# Reshaping a minibinder against a ribonuclease P protein

Let's begin with a helical minibinder of 71 residues, which laid its first and third helices against the ribonuclease P protein component of Lactobacillus helveticus.

The target: MRKSYRVKSEKDFQQVFESGNSVANRAFVIYKVEKPENKHFRVGISVGKKVGHTAVARNRLKRYIRAVIDEEKLEIDPQVDFLIITRPYARNFDMVKVRKNLLHALALAHIIEEMPDEVEEN

The starting design: GMSSIIELYALIALLFFDYREGGMSEEEYERQFRIIFEAYRAENRLDDEAFERLLRKFERSFERAARRYEQ

The two are predicted to dock like this:
Amino acid sequence: MRKSYRVKSEKDFQQVFESGNSVANRAFVIYKVEKPENKHFRVGISVGKKVGHTAVARNRLKRYIRAVIDEEKLEIDPQVDFLIITRPYARNFDMVKVRKNLLHALALAHIIEEMPDEVEEN
Amino acid sequence: GMSSIIELYALIALLFFDYREGGMSEEEYERQFRIIFEAYRAENRLDDEAFERLLRKFERSFERAARRYEQ
């Protein structure tokens, strides 16, 4: 994922958080802010120590999340900045669980369109 | 961990979301808020003045987030 697609600065994180526009499922909280002048989306990813007790575990989850974003690049609303914040329920998720739960959360946030064949509980 | 301001924002964003959605009492939210900020202070060795500035900054961010959530 290119650096231009990343939300990296404190100011950018603060702006998205202060939007108050957030949704969640069990595994992820999504914050977003509309950016009408964006040419493409930007995404920030956080995996905390409660989700992965080692740097290896946290980096593994980050790689899975980035892979899902790369797979969905063309489907993601280009005019948003958003944050993907992992919850402890996602601890030890494999790629299959990350993809399923992240796509569900992104659809709830209206960052992508809902996929009819991937219905999850609540 | 708690040495990064970005990680602090992420933890607080999680905490605030849970509180806002009724997943914890105001008392538990305040307790967890204090635990998180004091851990950050300890890891970054903030003096009283720096810590007070940090707290005010995040309290203003929460007030803005809360107003926009309700709109």
């Amino acid at each position: 994922m290119r650096k231009s697609y990343r939300v990296k600065s404190e100011k950018d994180f603060q702006q998205v958080f202060e939007s108050g526009n957030s949704v969640a499922n069990r595994a992820f909280v999504i914050y977003k802010v509309e950016k009408p002048e964006n040419k493409h989306f930007r995404v920030g990813i956080s995996v905390g120590k409660k989700v992965g007790h080692t740097a290896v575990a946290r980096n593994r989850l980050k790689r899975y999340i980035r892979a899902v974003i790369d797979e969905e690049k063309l489907e993601i609303d280009p005019q948003v900045d958003f944050l993907i914040i992992t919850r402890p329920y996602a601890r030890n998720f494999d790629m299959v669980k990350v993809r399923k739960n992240l796509l569900h959360a992104l659809a709830l946030a209206h960052i992508i369109e809902e996929m009819p064949d991937e219905v999850e509980e609540n | 961990g708690m040495s990064s301001i970005i990680e602090l924002y992420a933890l607080i964003a999680l905490l605030f979301f849970d509180y806002r959605e009724g997943g914890m009492s105001e008392e538990e939210y305040e307790r967890q808020f204090r635990i998180i900020f004091e851990a950050y202070r300890a890891e970054n060795r903030l003096d009283d003045e720096a810590f007070e500035r940090l707290l005010r900054k995040f309290e203003r961010s929460f007030e803005r987030a809360a107003r926009r959530y309700e709109q």

Every structure and outcome here was predicted by a structural model: plausible, but never measured.

On the binder's first helix, I6, A13 and L14 met the target's F13, F17 and I85, respectively, while D18 formed a salt bridge with target R87. The third helix also covered target F17, and its K57 and R64 paired with target E10 and E18. Each trial was compared with the best design so far, the baseline.

## 1. A10T and A65Q

With A10T and A65Q, the binder was predicted to bind more avidly. On the first helix, A10 had only grazed target S46 and I85, whereas threonine hydrogen-bonded to S46. On the third, A65 had rested against target F17, whereas glutamine reached target G20 and hydrogen-bonded to Y31. Giving those target hydroxyls polar partners probably helped, though we can't divide the credit. Both edits were kept.

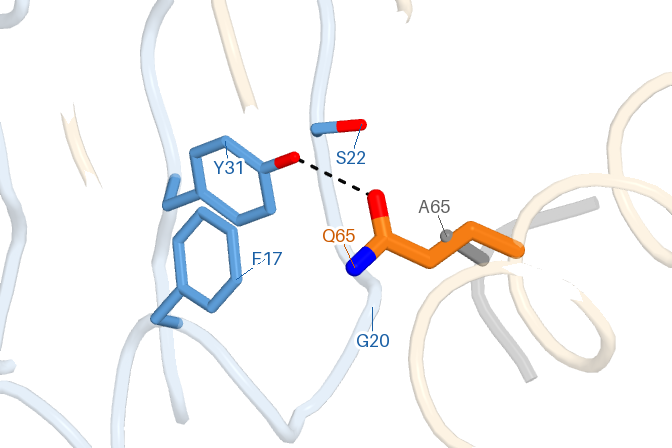
A65Q near target F17, G20, S22 and Y31, with the old binder laid onto the new pose: old side chain gray, new one orange, target residues blue. Dashes in these pictures mark polar contacts in a single prediction; the description keeps to bonds found in a majority of the models.

## 2. F37L and R68Q

With F37L and R68Q in place, the target was expected to be held about equally tightly. Binder position 37, on the second helix, had no lasting target contact either way. On the third helix, R68's hydrogen bonds to the backbone of target S19 and G20 gave way to glutamine's bond with N21, perhaps an even exchange. Neither edit was kept.

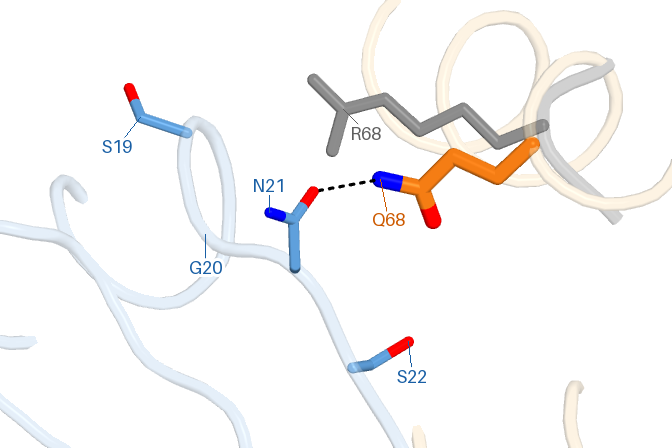
R68Q beside target S19, G20, N21 and S22.

## 3. R20M, F37L and K57R

For predicted binding, R20M, F37L and K57R together were neutral. Methionine lost R20's faint contact from the first helix to target S22, and L37 stayed off the interface. In this baseline, binder K57 hydrogen-bonded to target Q14 and formed a salt bridge with E18; arginine, also positive, preserved only the bridge. The baseline stood.

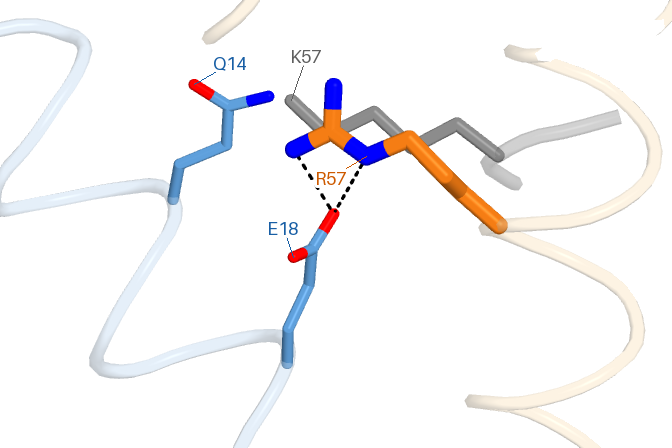
K57R with target Q14 and E18.

## 4. K57R and R68Q

The K57R and R68Q variant showed stronger modelled binding than the baseline. Binder R57 now lay against target E18 as well as pairing with its charge, and Q68 again hydrogen-bonded to target N21. Notice that each edit had already appeared in a neutral combination. Arginine's closer fit may have helped, but the contacts don't fully explain the difference. Both were carried forward.

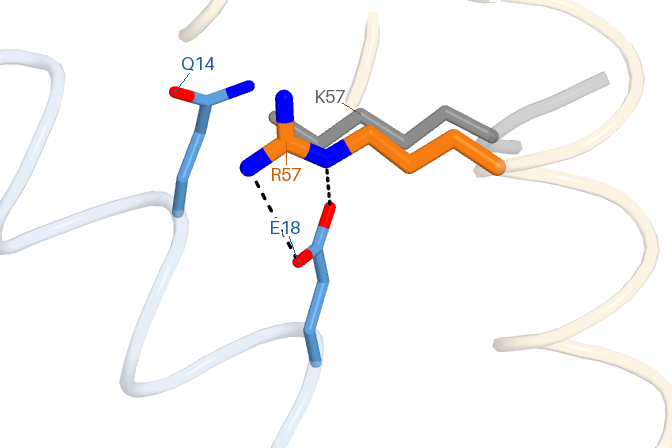
K57R alongside target Q14 and E18.

## 5. S4T and F62L

The S4T and F62L variant was computed to be about as good a binder as the baseline. In the binder's opening loop, threonine lost S4's light touch on target E10, though neighboring S3 gained a hydrogen bond there. On the third helix, F62 had skimmed target Y31, and leucine skimmed target F17 instead. Such marginal contacts presumably mattered little, and neither edit stayed.

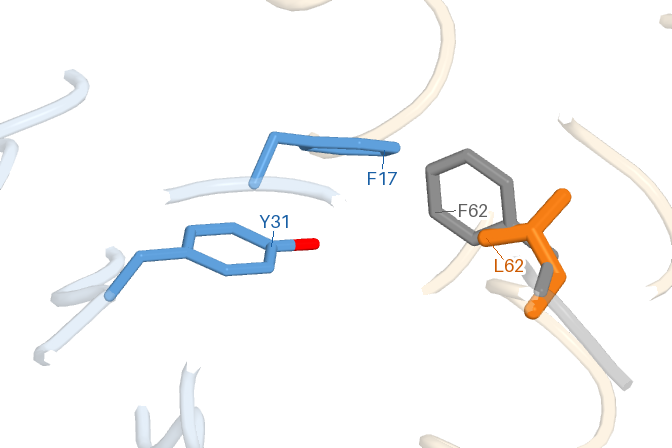
F62L near target F17 and Y31.

## 6. I6V and R57N

Now, when it came to I6V and R57N, predicted binding got worse. On the first helix, valine retained I6's contacts with target E10 and F13. But asparagine, shorter than R57 and uncharged, scarcely reached target E18. The lost salt bridge seems the likelier cause, although neither edit was tested alone. Both were dropped.

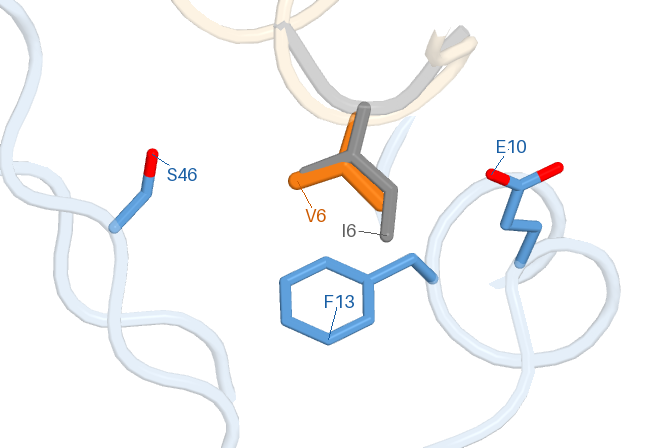
I6V with target E10, F13 and S46.

## 7. I6E, T10R and A13S

With I6E, T10R and A13S, the binder was expected to bind far less avidly. These first-helix positions had faced target E10 and F13, S46, and Y31, respectively. The variant couldn't be placed reliably, so we have no new contacts to inspect. Glutamate may have been repelled by target E10, arginine may have been too bulky, and serine may have been too polar. None was kept.

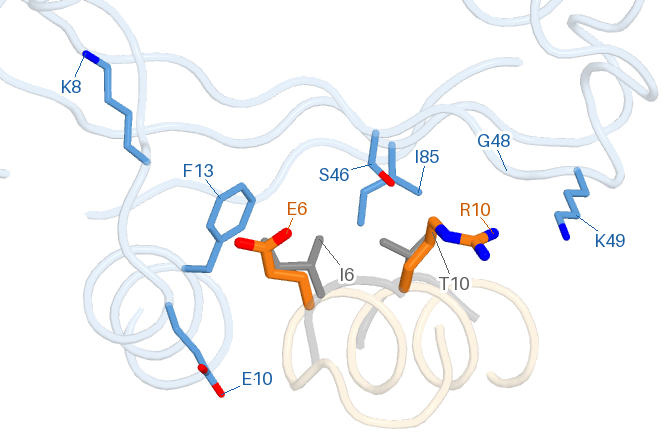
T10R and I6E amid target residues including E10, F13, S46 and I85.

## 8. I35E, F37L and F62L

With I35E, F37L and F62L introduced, the target was predicted to be held slightly more tightly. Binder positions 35 and 37, on the second helix, made no steady target contact before or after. Binder L62 again brushed target F17 rather than Y31, and binder F58 now settled against that phenylalanine too. The contacts don't single out a cause for this small gain. All three edits entered the baseline.

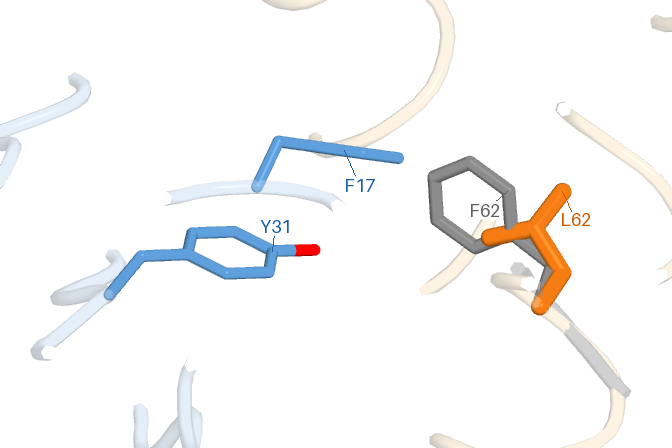
F62L beside target F17 and Y31.

## 9. F17E, R57E and Q68R

For modelled binding, F17E, R57E and Q68R together were severely detrimental. The binder's own F17, on the first helix, had covered target S22, V23, A24 and V29; glutamate kept only A24 and V29, putting a charge against nonpolar side chains. Binder E57 hydrogen-bonded to target Q14, but replaced the salt bridge to E18 with a like-charge encounter. Binder R68 hydrogen-bonded to target N21, which Q68 had touched, and to the G20 backbone. Either new negative charge could have done the damage, and the baseline stood.

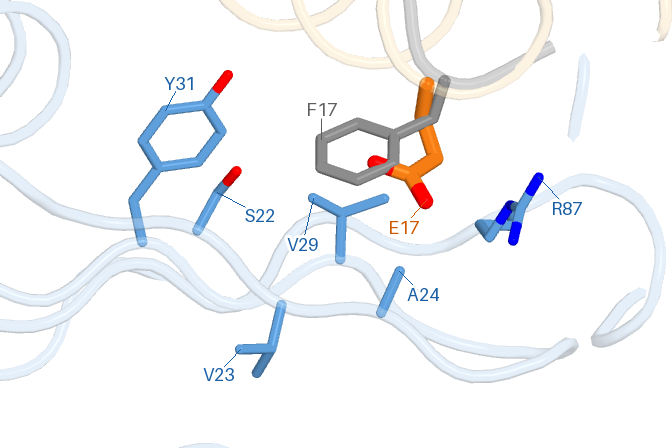
F17E with target S22, V23, A24, V29, Y31 and R87.

## 10. S4T and E43D

The S4T and E43D variant showed predicted binding on par with the baseline. Both were conservative edits, in the binder's opening loop and second helix, and neither position engaged the target steadily before or after. That probably explains why so little changed. Neither was retained.

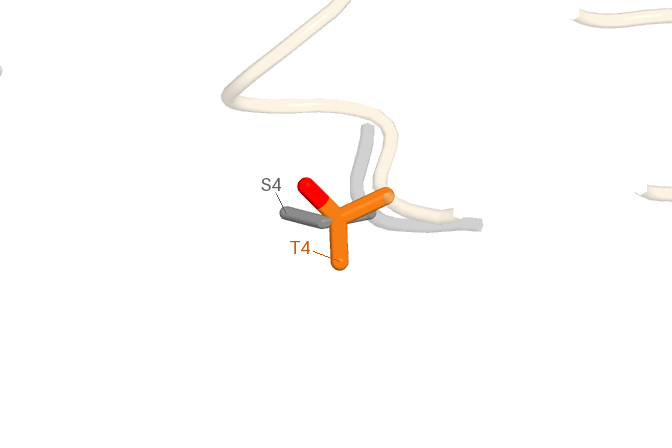
S4T, with no target residue close enough to be drawn.

## 11. T10Q and S61Q

The T10Q and S61Q variant was computed to be a worse binder than the baseline. Binder Q10 preserved threonine's hydrogen bond to target S46. On the third helix, Q61 kept serine's contact with target E18 and bonded to the backbone of target F17, but binder F58 and Q65 lost their contacts with that phenylalanine. The longer side chains may have crowded an already close fit. Both edits were discarded.

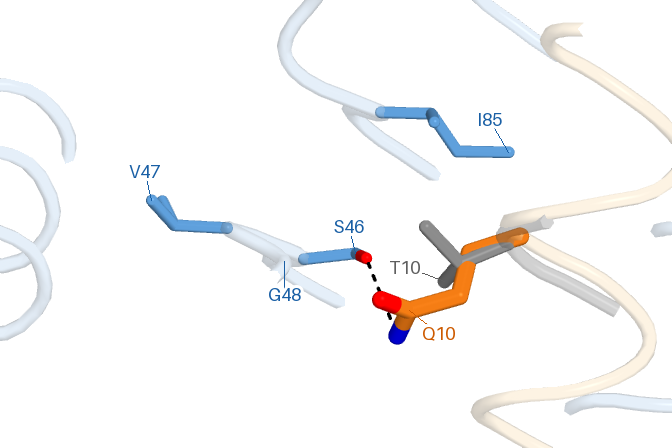
T10Q near target S46, V47, G48 and I85.

## 12. I6T and D47S

When it came to I6T and D47S, predicted binding stayed about where it was. Threonine, branched like isoleucine, maintained the contact with target F13, suggesting that binder position 6 could tolerate some polarity. Binder position 47 sat in a loop and formed no lasting target contact in either form. The baseline was unchanged.

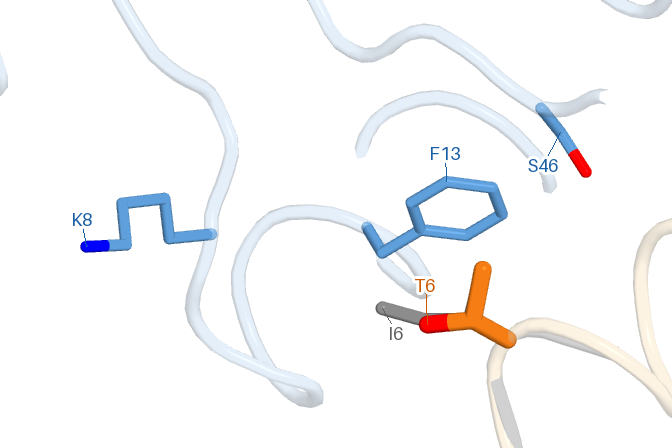
I6T with target K8, F13 and S46.

## 13. L14Y and R64S

With L14Y and R64S, the binder was predicted to bind less avidly. On the first helix, L14 had nestled against target I85 and R87. Tyrosine spread further, reaching target K50 and P88 and hydrogen-bonding to the backbone of G48 and T86. Meanwhile, on the third helix, serine gave up R64's contact with target S19 and its bonds to the E18 and G20 backbone, merely grazing G20.

So a broader footprint at one position guaranteed nothing. Losing the arginine may have outweighed it, or tyrosine may have unsettled its neighbors, since binder L11, A13 and F17 each lost a contact. Neither edit was kept.

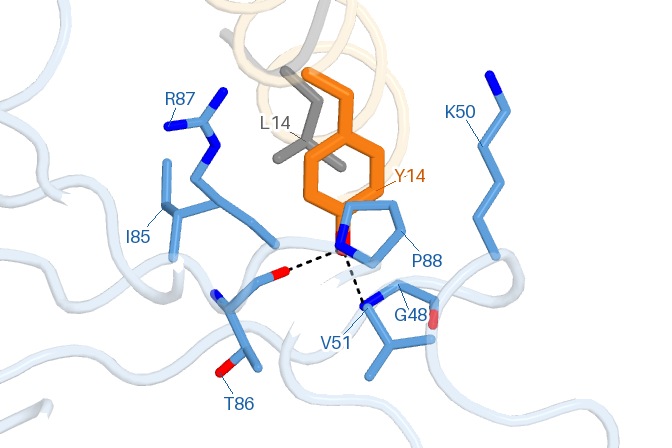
L14Y among target G48, K50, V51, I85, T86, R87 and P88.

## 14. Y9L and F17Q

With Y9L and F17Q in place, the target was expected to be held more tightly. On the first helix, leucine preserved Y9's packing against target F13, Q14 and F17, without its hydrogen bonds to Q14 and E18. Binder Q17 retained target A24 and V29 but released S22 and V23, much as glutamate had, though without the charge. Elsewhere, binder A13 met target F17, and binder R20 hydrogen-bonded to target S22. Perhaps smaller side chains let the helix seat better, but neither edit was isolated. Both were kept.

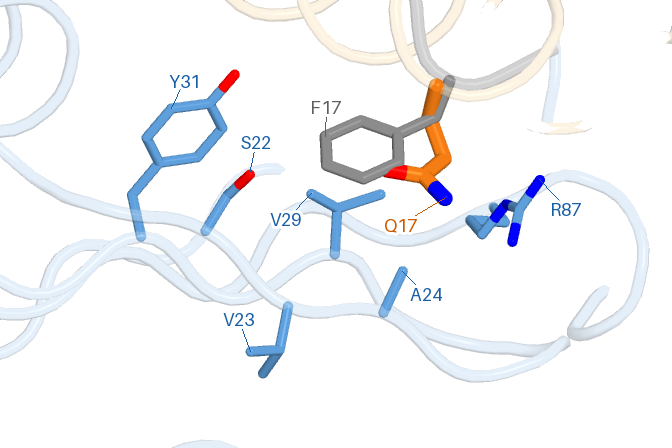
F17Q beside target S22, V23, A24, V29, Y31 and R87.

## What this target wants

The best design carried A10T, A65Q, K57R, R68Q, I35E, F37L, F62L, Y9L and F17Q. It was predicted to bind far better than the start, with a confidently modelled interface.

The final design: GMSSIIELLTLIALLFQDYREGGMSEEEYERQFREILEAYRAENRLDDEAFERLLRRFERSLERQARQYEQ

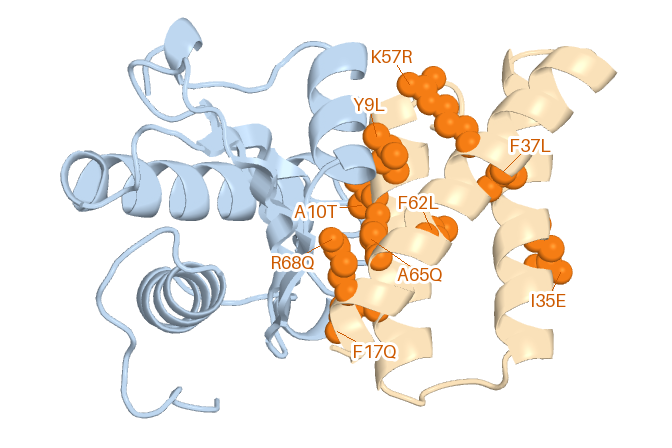
The whole final complex, target pale blue and binder pale orange, with side chains that differ from the start as orange spheres.

So what did the predictions favor? On the binder's first helix, they favored nonpolar side chains of modest size at 6, 9, 13 and 14, facing target F13, F17, Y31 and I85. They also favored a small hydrogen-bonding residue at 10 for target S46, and an uncharged one at 17. Binder D18 and E21 paired with target R87, though neither was varied.

On the third helix, they favored a positive charge at 57 for target E18, nonpolar residues at 58 and 62 over target F17, and long polar side chains at 64, 65 and 68 for the target's backbone, N21 and Y31.

They disfavored combinations that put acids at binder positions 6, 17 or 57, added bulk at 10, 14 or 61, or shortened the arginines at 57 or 64. Because edits always came in groups, each of these preferences remains an inference.